User: The target is a STAS/SEC14 domain-containing protein.

Target sequence: MFEKLSESSGNVIGYKAVGKITGADYEKLEPEVEELVKQEGNIRMLLDLEFDSVTAKAMESDLAFGHKFHKNIDKLAIVGDRKWEEWMASMAEKLFAREAKHFHTADINAAWTWLRGN

Starting nanobody: EVQLVESGGGVVQPGRSLRLSCAASGFEFGYAVMHWVRQAPGKGLEWIGNIDFIGDTDYNPSLKSLVTISRDDSTNTLYLQMNSLRAEDTAIYYCARSGFTLRGDDYEFDSWGKGTLVTVSS

Predicted structure:
Amino acid sequence: MFEKLSESSGNVIGYKAVGKITGADYEKLEPEVEELVKQEGNIRMLLDLEFDSVTAKAMESDLAFGHKFHKNIDKLAIVGDRKWEEWMASMAEKLFAREAKHFHTADINAAWTWLRGN
Amino acid sequence: EVQLVESGGGVVQPGRSLRLSCAASGFEFGYAVMHWVRQAPGKGLEWIGNIDFIGDTDYNPSLKSLVTISRDDSTNTLYLQMNSLRAEDTAIYYCARSGFTLRGDDYEFDSWGKGTLVTVSS
């Protein structure tokens, strides 16, 4: 599931992905992000990837989410220590956000600083 | 609609090599974990191995020296190379899609091909 992070404020929103990620988790995430985009215009997003697994349907939903919001996300920070998170950040700069950057878990504070800067 | 179509099966002599193909459509193949599974006559399913979207492979230890899995994301095709075929390799060979897991747990297969029959016989 996605847990909204308390550091979220203004046009910056963060989530922690934990456990098994399903298509239903994306159905809950989408309205929250859509509402913030309506309120703030373009946004900046942090994803702290601490999941155990992702269903095939959730992987499809991830691509659909990216396609829907890629014009509305100015910066995307992907936080994690796995090979998959590095690959995801590389893909995200083309498909999910105007700018995307990977951070190791120990550097999550730097990720928040980067999202709030110019 | 997800579709997986295996091909390349047939009758082959023992000791020969064979390459199977799986044509994929209806999903983003480059963002998928793909598997080969076989079922010998009268037997249960036997997992052969997988390849993830980064290109990393994992194999059934009992088959590791005999098989190679590869993918071509430009043609949406999964491959299984089998070498030194034996009569016990006679089976229906399936390709399948799963989600991604970081713990090495059992995979949940959500889509399967119809299979292609390989018969190893002299």
């Amino acid at each position: 599931m996605f847990e909204k992070l308390s550091e979220s404020s203004g046009n910056v929103i963060g989530y922690k992905a934990v456990g098994k990620i399903t298509g239903a988790d994306y159905e809950k995430l989408e309205p929250e992000v859509e509402e913030l985009v309506k309120q703030e215009g373009n946004i900046r997003m942090l994803l702290d990837l601490e999941f155990d697994s992702v269903t095939a349907k959730a992987m499809e939903s991830d691509l659909a989410f990216g396609h829907k919001f890629h014009k509305n996300i100015d910066k995307l920070a992907i936080v994690g220590d796995r090979k998959w998170e590095e690959w995801m950040a590389s893909m995200a700069e083309k498909l999910f956000a105007r700018e995307a950057k990977h951070f190791h878990t120990a550097d999550i504070n730097a990720a928040w600083t980067w999202l709030r800067g110019n | 609609e997800v579709q997986l179509v295996e091909s390349g099966g047939g009758v082959v002599q023992p000791g020969r090599s064979l390459r199977l193909s799986c044509a994929a459509s209806g999903f983003e193949f480059g963002y998928a974990v793909m598997h080969w599974v076989r079922q010998a006559p009268g037997k249960g399913l036997e997992w052969i191995g997988n390849i993830d979207f980064i290109g990393d492979t994992d194999y059934n230890p009992s088959l590791k020296s005999l098989v190679t899995i590869s993918r071509d994301d430009s043609t949406n095709t999964l491959y299984l190379q089998m070498n030194s075929l034996r009569a016990e390799d006679t089976a229906i060979y399936y390709c399948a899609r799963s989600g991604f897991t970081l713990r090495g747990d059992d995979y949940e297969f959500d889509s399967w091909g119809k299979g292609t029959l390989v018969t190893v016989s002299s």

Advisor: All structures and binding outcomes here are computer predictions, not measurements.

User: Numbering each chain sequentially, what does the nanobody swap F53W do?

Advisor: F53, in CDR2, rests against the target's helical residues M59, W84 and W87. With tryptophan, computed binding is about level, so the start remains the baseline. The larger ring keeps M59 and trades W84 and W87 for M88, apparently an even exchange of hydrophobic surface.

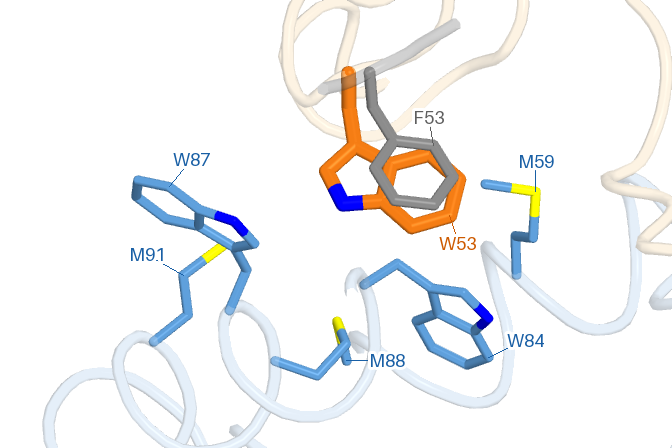
F53W is shown with the old side chain gray, the new one orange, and target M59, W84, W87, M88 and M91 blue. The close-ups each come from a single predicted structure, whose polar contacts are dashed; the text counts only contacts that most of the models share.

User: What about F27R?

Advisor: F27, in CDR1, only grazes target E60. Computed binding goes down sharply. The variant has no reliable pose, so a salt bridge to E60 cannot be assumed. The phenylalanine may matter mainly as a support for its own loop.

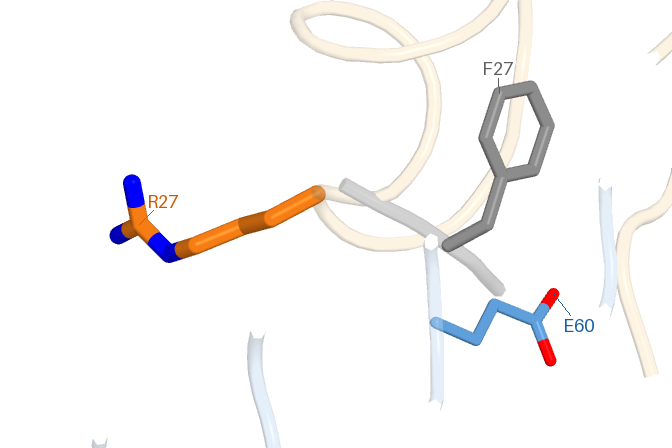
F27R is overlaid on the baseline's pose beside target E60.

User: And E28V, next door?

Advisor: E28 lies against L63 on a target helix. Computed binding goes up, and this variant becomes the baseline. Valine keeps that contact, while binder I54 gains one with target W84. A nonpolar side chain probably suits the leucine better than a charged one does.

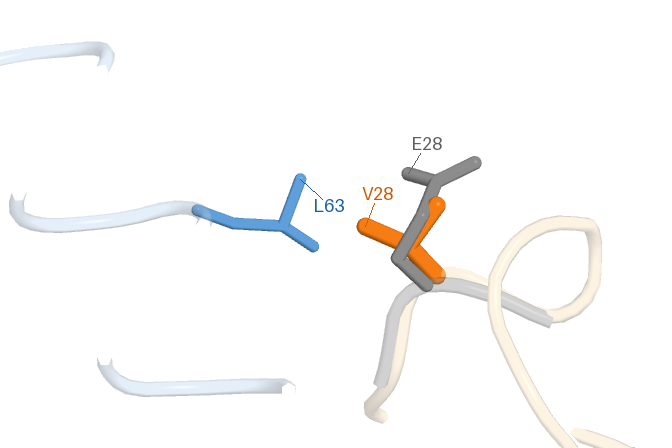
E28V appears next to target L63.

User: What happens when L102P is added?

Advisor: L102, in CDR3, touches target F51, R82 and W84, and its backbone hydrogen-bonds to that of target D52. Computed binding goes up by a wide margin, making E28V/L102P the baseline. Proline keeps F51 and W84, but the backbone now bonds to R82, and binder R103 stops packing against target D52. Proline has no amide hydrogen to donate and restricts backbone motion, so it may hold the loop in a shape that fits here.

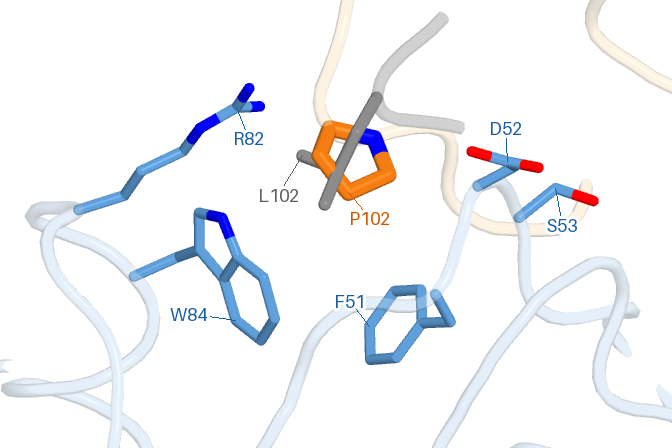
L102P is drawn among target F51, D52, S53, R82 and W84.

User: How does P102F compare?

Advisor: It replaces the proline that meets target F51, W84 and R82. Computed binding goes down steeply, so proline stays. Phenylalanine restores leucine's contacts, and binder F53 gains target W84, but binder F100 loses target F51 and M59. Loop shape seems to count for more here than hydrophobic bulk.

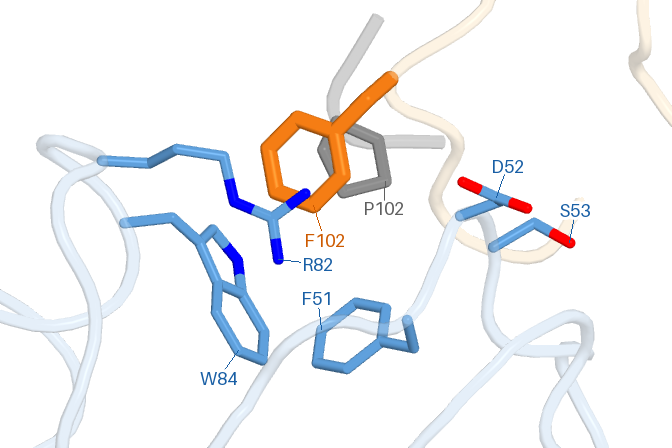
P102F is shown with target F51, D52, S53, R82 and W84.

User: What does F100W do?

Advisor: F100, in CDR3, nestles among target F51, M59 and W84 and forms a backbone hydrogen bond with V54. With this swap, computed binding goes down. Tryptophan keeps that bond, F51 and W84, but leaves M59 for R82 and K83. Neighbors rearrange too: binder D52 gains a salt bridge to target K83, while binder F53, I54 and P102 lose target M59, W84 and F51, respectively. The bigger ring probably disturbs their shared packing.

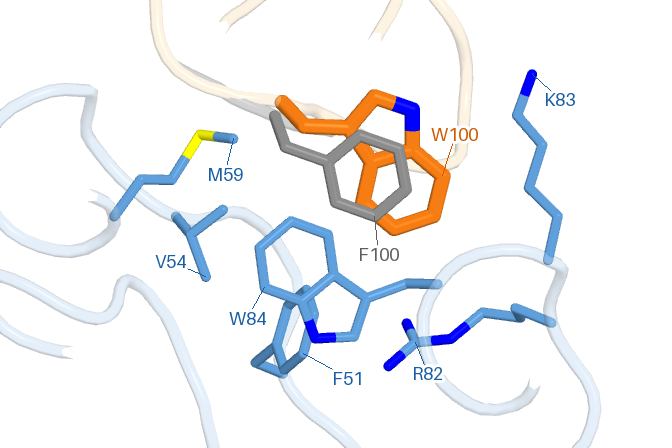
F100W sits among target F51, V54, M59, R82, K83 and W84.

User: And S98G?

Advisor: S98, in CDR3, lightly brushes target A56 and M59. Computed binding goes down a long way. Glycine still skims A56, and so small a contact change does not explain the result. Added loop flexibility is one possibility.

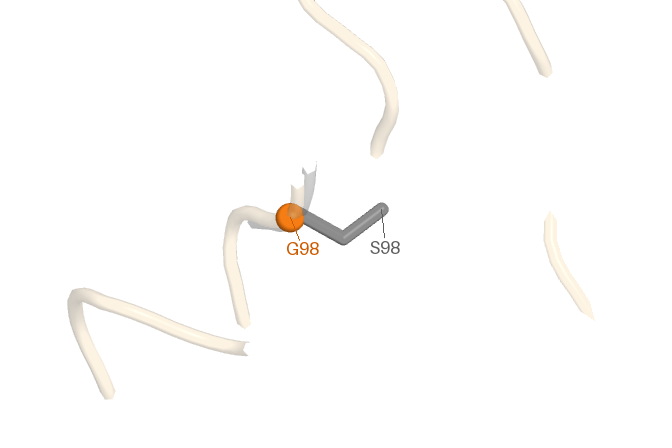
S98G is shown with no target residue near enough to draw.

User: How does D110W fare?

Advisor: D110, further along CDR3, sits against target A56. The swap sends computed binding far down, and the variant cannot be placed with confidence. Tryptophan may be too bulky here, or the aspartate may help organize the loop.

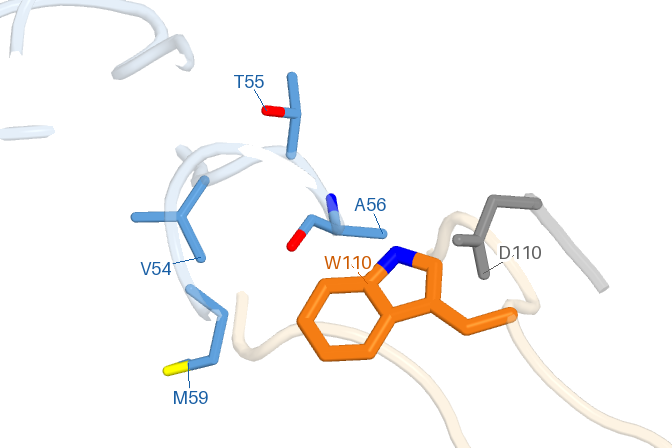
D110W is pictured near target V54, T55, A56 and M59.

User: What about F100P?

Advisor: This replaces the residue that packs with target F51, M59 and W84 and pairs with the V54 backbone. Computed binding goes down heavily, with no trustworthy pose. Proline removes both the aromatic ring and the amide hydrogen, which could cost the packing and the pairing together. Taken with F100W, this suggests a site sized for phenylalanine.

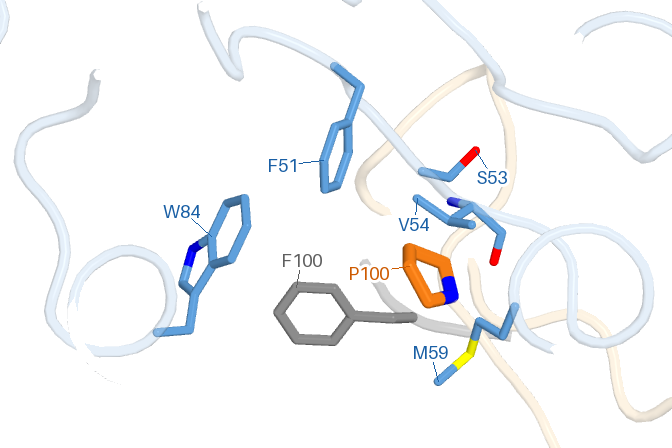
F100P is overlaid on the baseline's pose with target F51, S53, V54, M59 and W84.

User: What does F27H give?

Advisor: F27 has just its marginal contact with target E60. Computed binding goes down markedly. Histidine grazes E60 too, but binder P102 loses its hydrogen bond to target R82. Since arginine also fares poorly, a hydrophobic ring may be needed to brace CDR1.

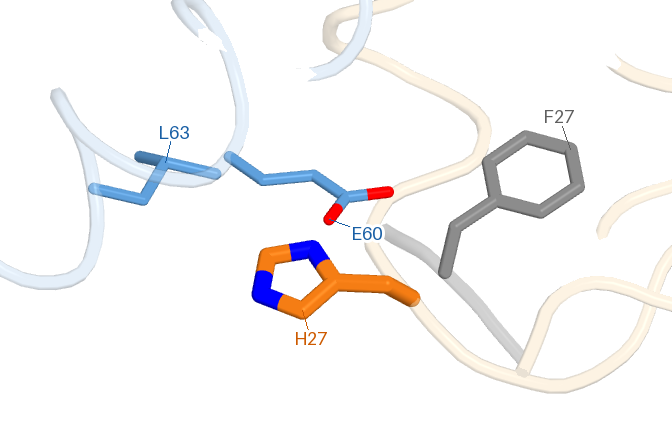
F27H appears beside target E60 and L63.

User: And G99V?

Advisor: G99, in CDR3, skims target V54, T55, A56 and M59. Here computed binding goes down drastically, and no dependable pose emerges. There is probably little room for a side chain where the loop passes the target.

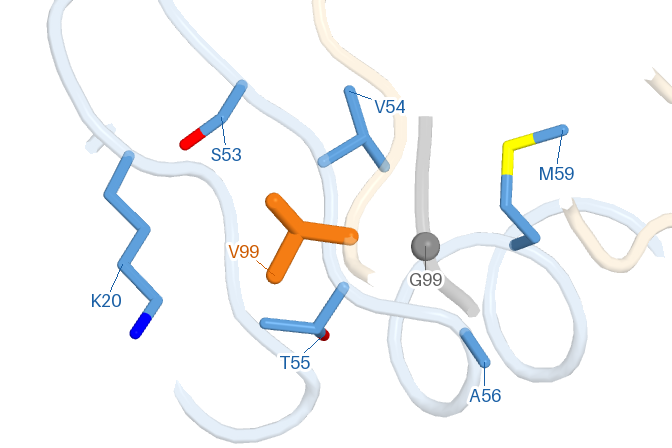
G99V is drawn with target K20, S53, V54, T55, A56 and M59.

User: What happens with Y31N?

Advisor: Y31, in CDR1, spreads across target M59, D62, L63, W87, M88 and M91, and hydrogen-bonds to D62. Computed binding goes down greatly. Asparagine retains only L63, and the bond from binder P102 to target R82 also disappears. A short polar side chain presumably cannot cover this largely hydrophobic helical surface.

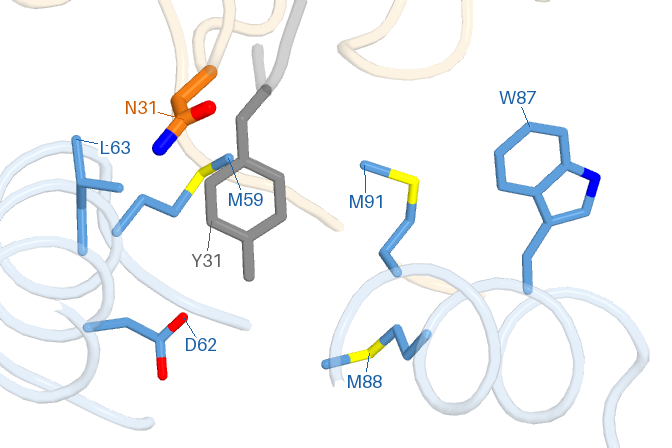
Y31N faces target M59, D62, L63, W87, M88 and M91.

User: How about I54Q?

Advisor: I54, in CDR2, leans on target K83, W84 and W87. Glutamine takes computed binding down. It touches only W87, and binder P102 again loses its bond to target R82. A branched, nonpolar side chain likely fits better against the tryptophans and the lysine's hydrocarbon stem.

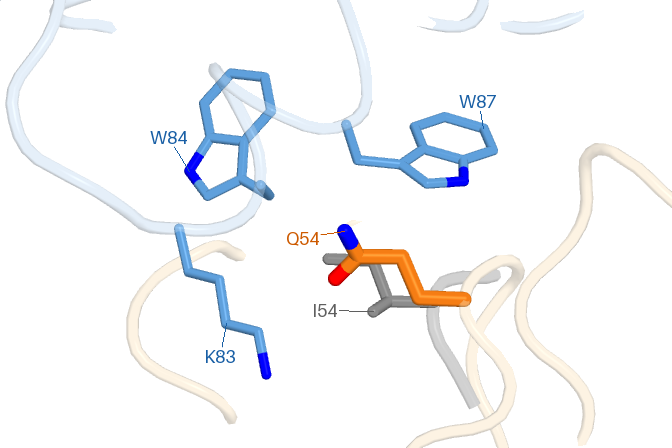
I54Q is shown against target K83, W84 and W87.

User: What does G99E do?

Advisor: The glycine lies in light contact with target V54, T55, A56 and M59. Computed binding goes down sharply, leaving the pose uncertain. Charged glutamate and nonpolar valine both fare badly, which points to limited space or a backbone shape that favors glycine.

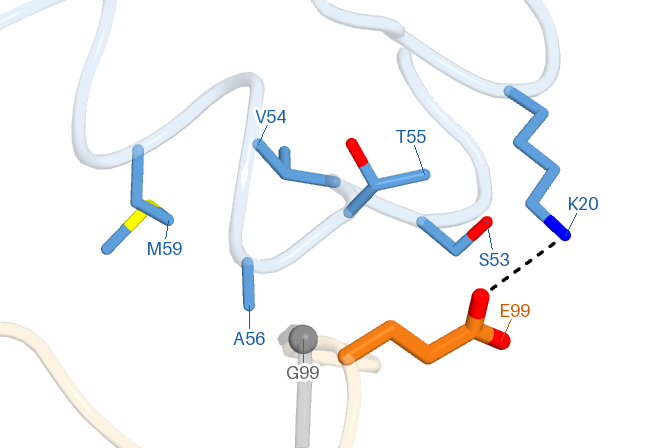
G99E is pictured with target K20, S53, V54, T55, A56 and M59.

User: And F53Y?

Advisor: In the current baseline, F53 contacts target M59 and W87. Computed binding goes down a great deal. Tyrosine touches the same residues, so the contacts offer no explanation. Tryptophan is tolerated in the starting design, so the cost may come from burying a hydroxyl without a partner rather than from size.

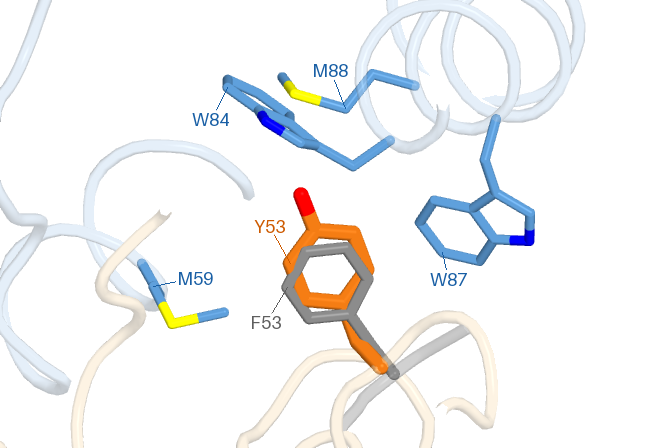
F53Y appears among target M59, W84, W87 and M88.

User: What about Y31Q?

Advisor: Y31 hydrogen-bonds to target D62 and covers M59, L63, W87, M88 and M91. Computed binding goes far down. Like asparagine, glutamine holds only L63, suggesting that a longer amide is still no substitute for the aromatic ring and its hydroxyl.

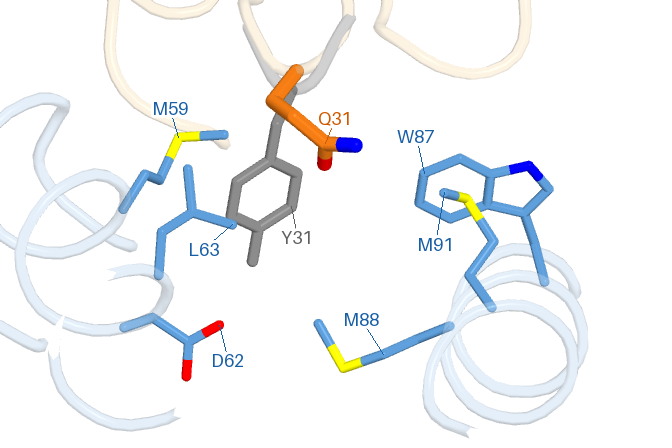
Y31Q is drawn beside target M59, D62, L63, W87, M88 and M91.

User: Which design comes out best overall?

Advisor: E28V/L102P does, with computed binding far above that of the start.

Its sequence: EVQLVESGGGVVQPGRSLRLSCAASGFVFGYAVMHWVRQAPGKGLEWIGNIDFIGDTDYNPSLKSLVTISRDDSTNTLYLQMNSLRAEDTAIYYCARSGFTPRGDDYEFDSWGKGTLVTVSS

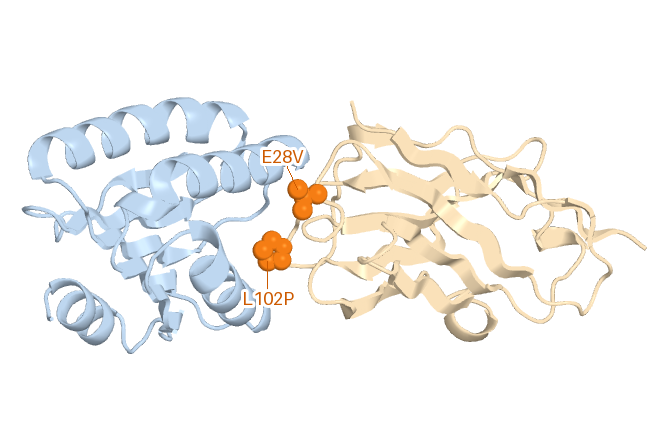
The whole complex shows the target in pale blue and the binder in pale orange, with the E28V/L102P side chains as orange spheres.

User: What does this target want from a binder?

Advisor: The predictions favor hydrophobic coverage of the target's helices around M59, L63, W84 and W87. On the binder, that means a small nonpolar V28, a Y31 that also hydrogen-bonds to target D62, phenylalanine or possibly tryptophan at 53, and a branched I54.

In CDR3, they favor F100 and P102 packed against target F51 and W84, with backbone hydrogen bonds to target V54 and R82, respectively. Binder D56, R97 and E108 add modelled salt bridges to target K83, E60 and K20, though no variant tests them.

The predictions also favor keeping binder F27, S98, G99 and D110, despite their modest contacts. They argue against polar replacements at 27, 31 and 54, tyrosine at 53, side chains at 99, tryptophan or proline at 100, and bulky aromatics at 102 and 110.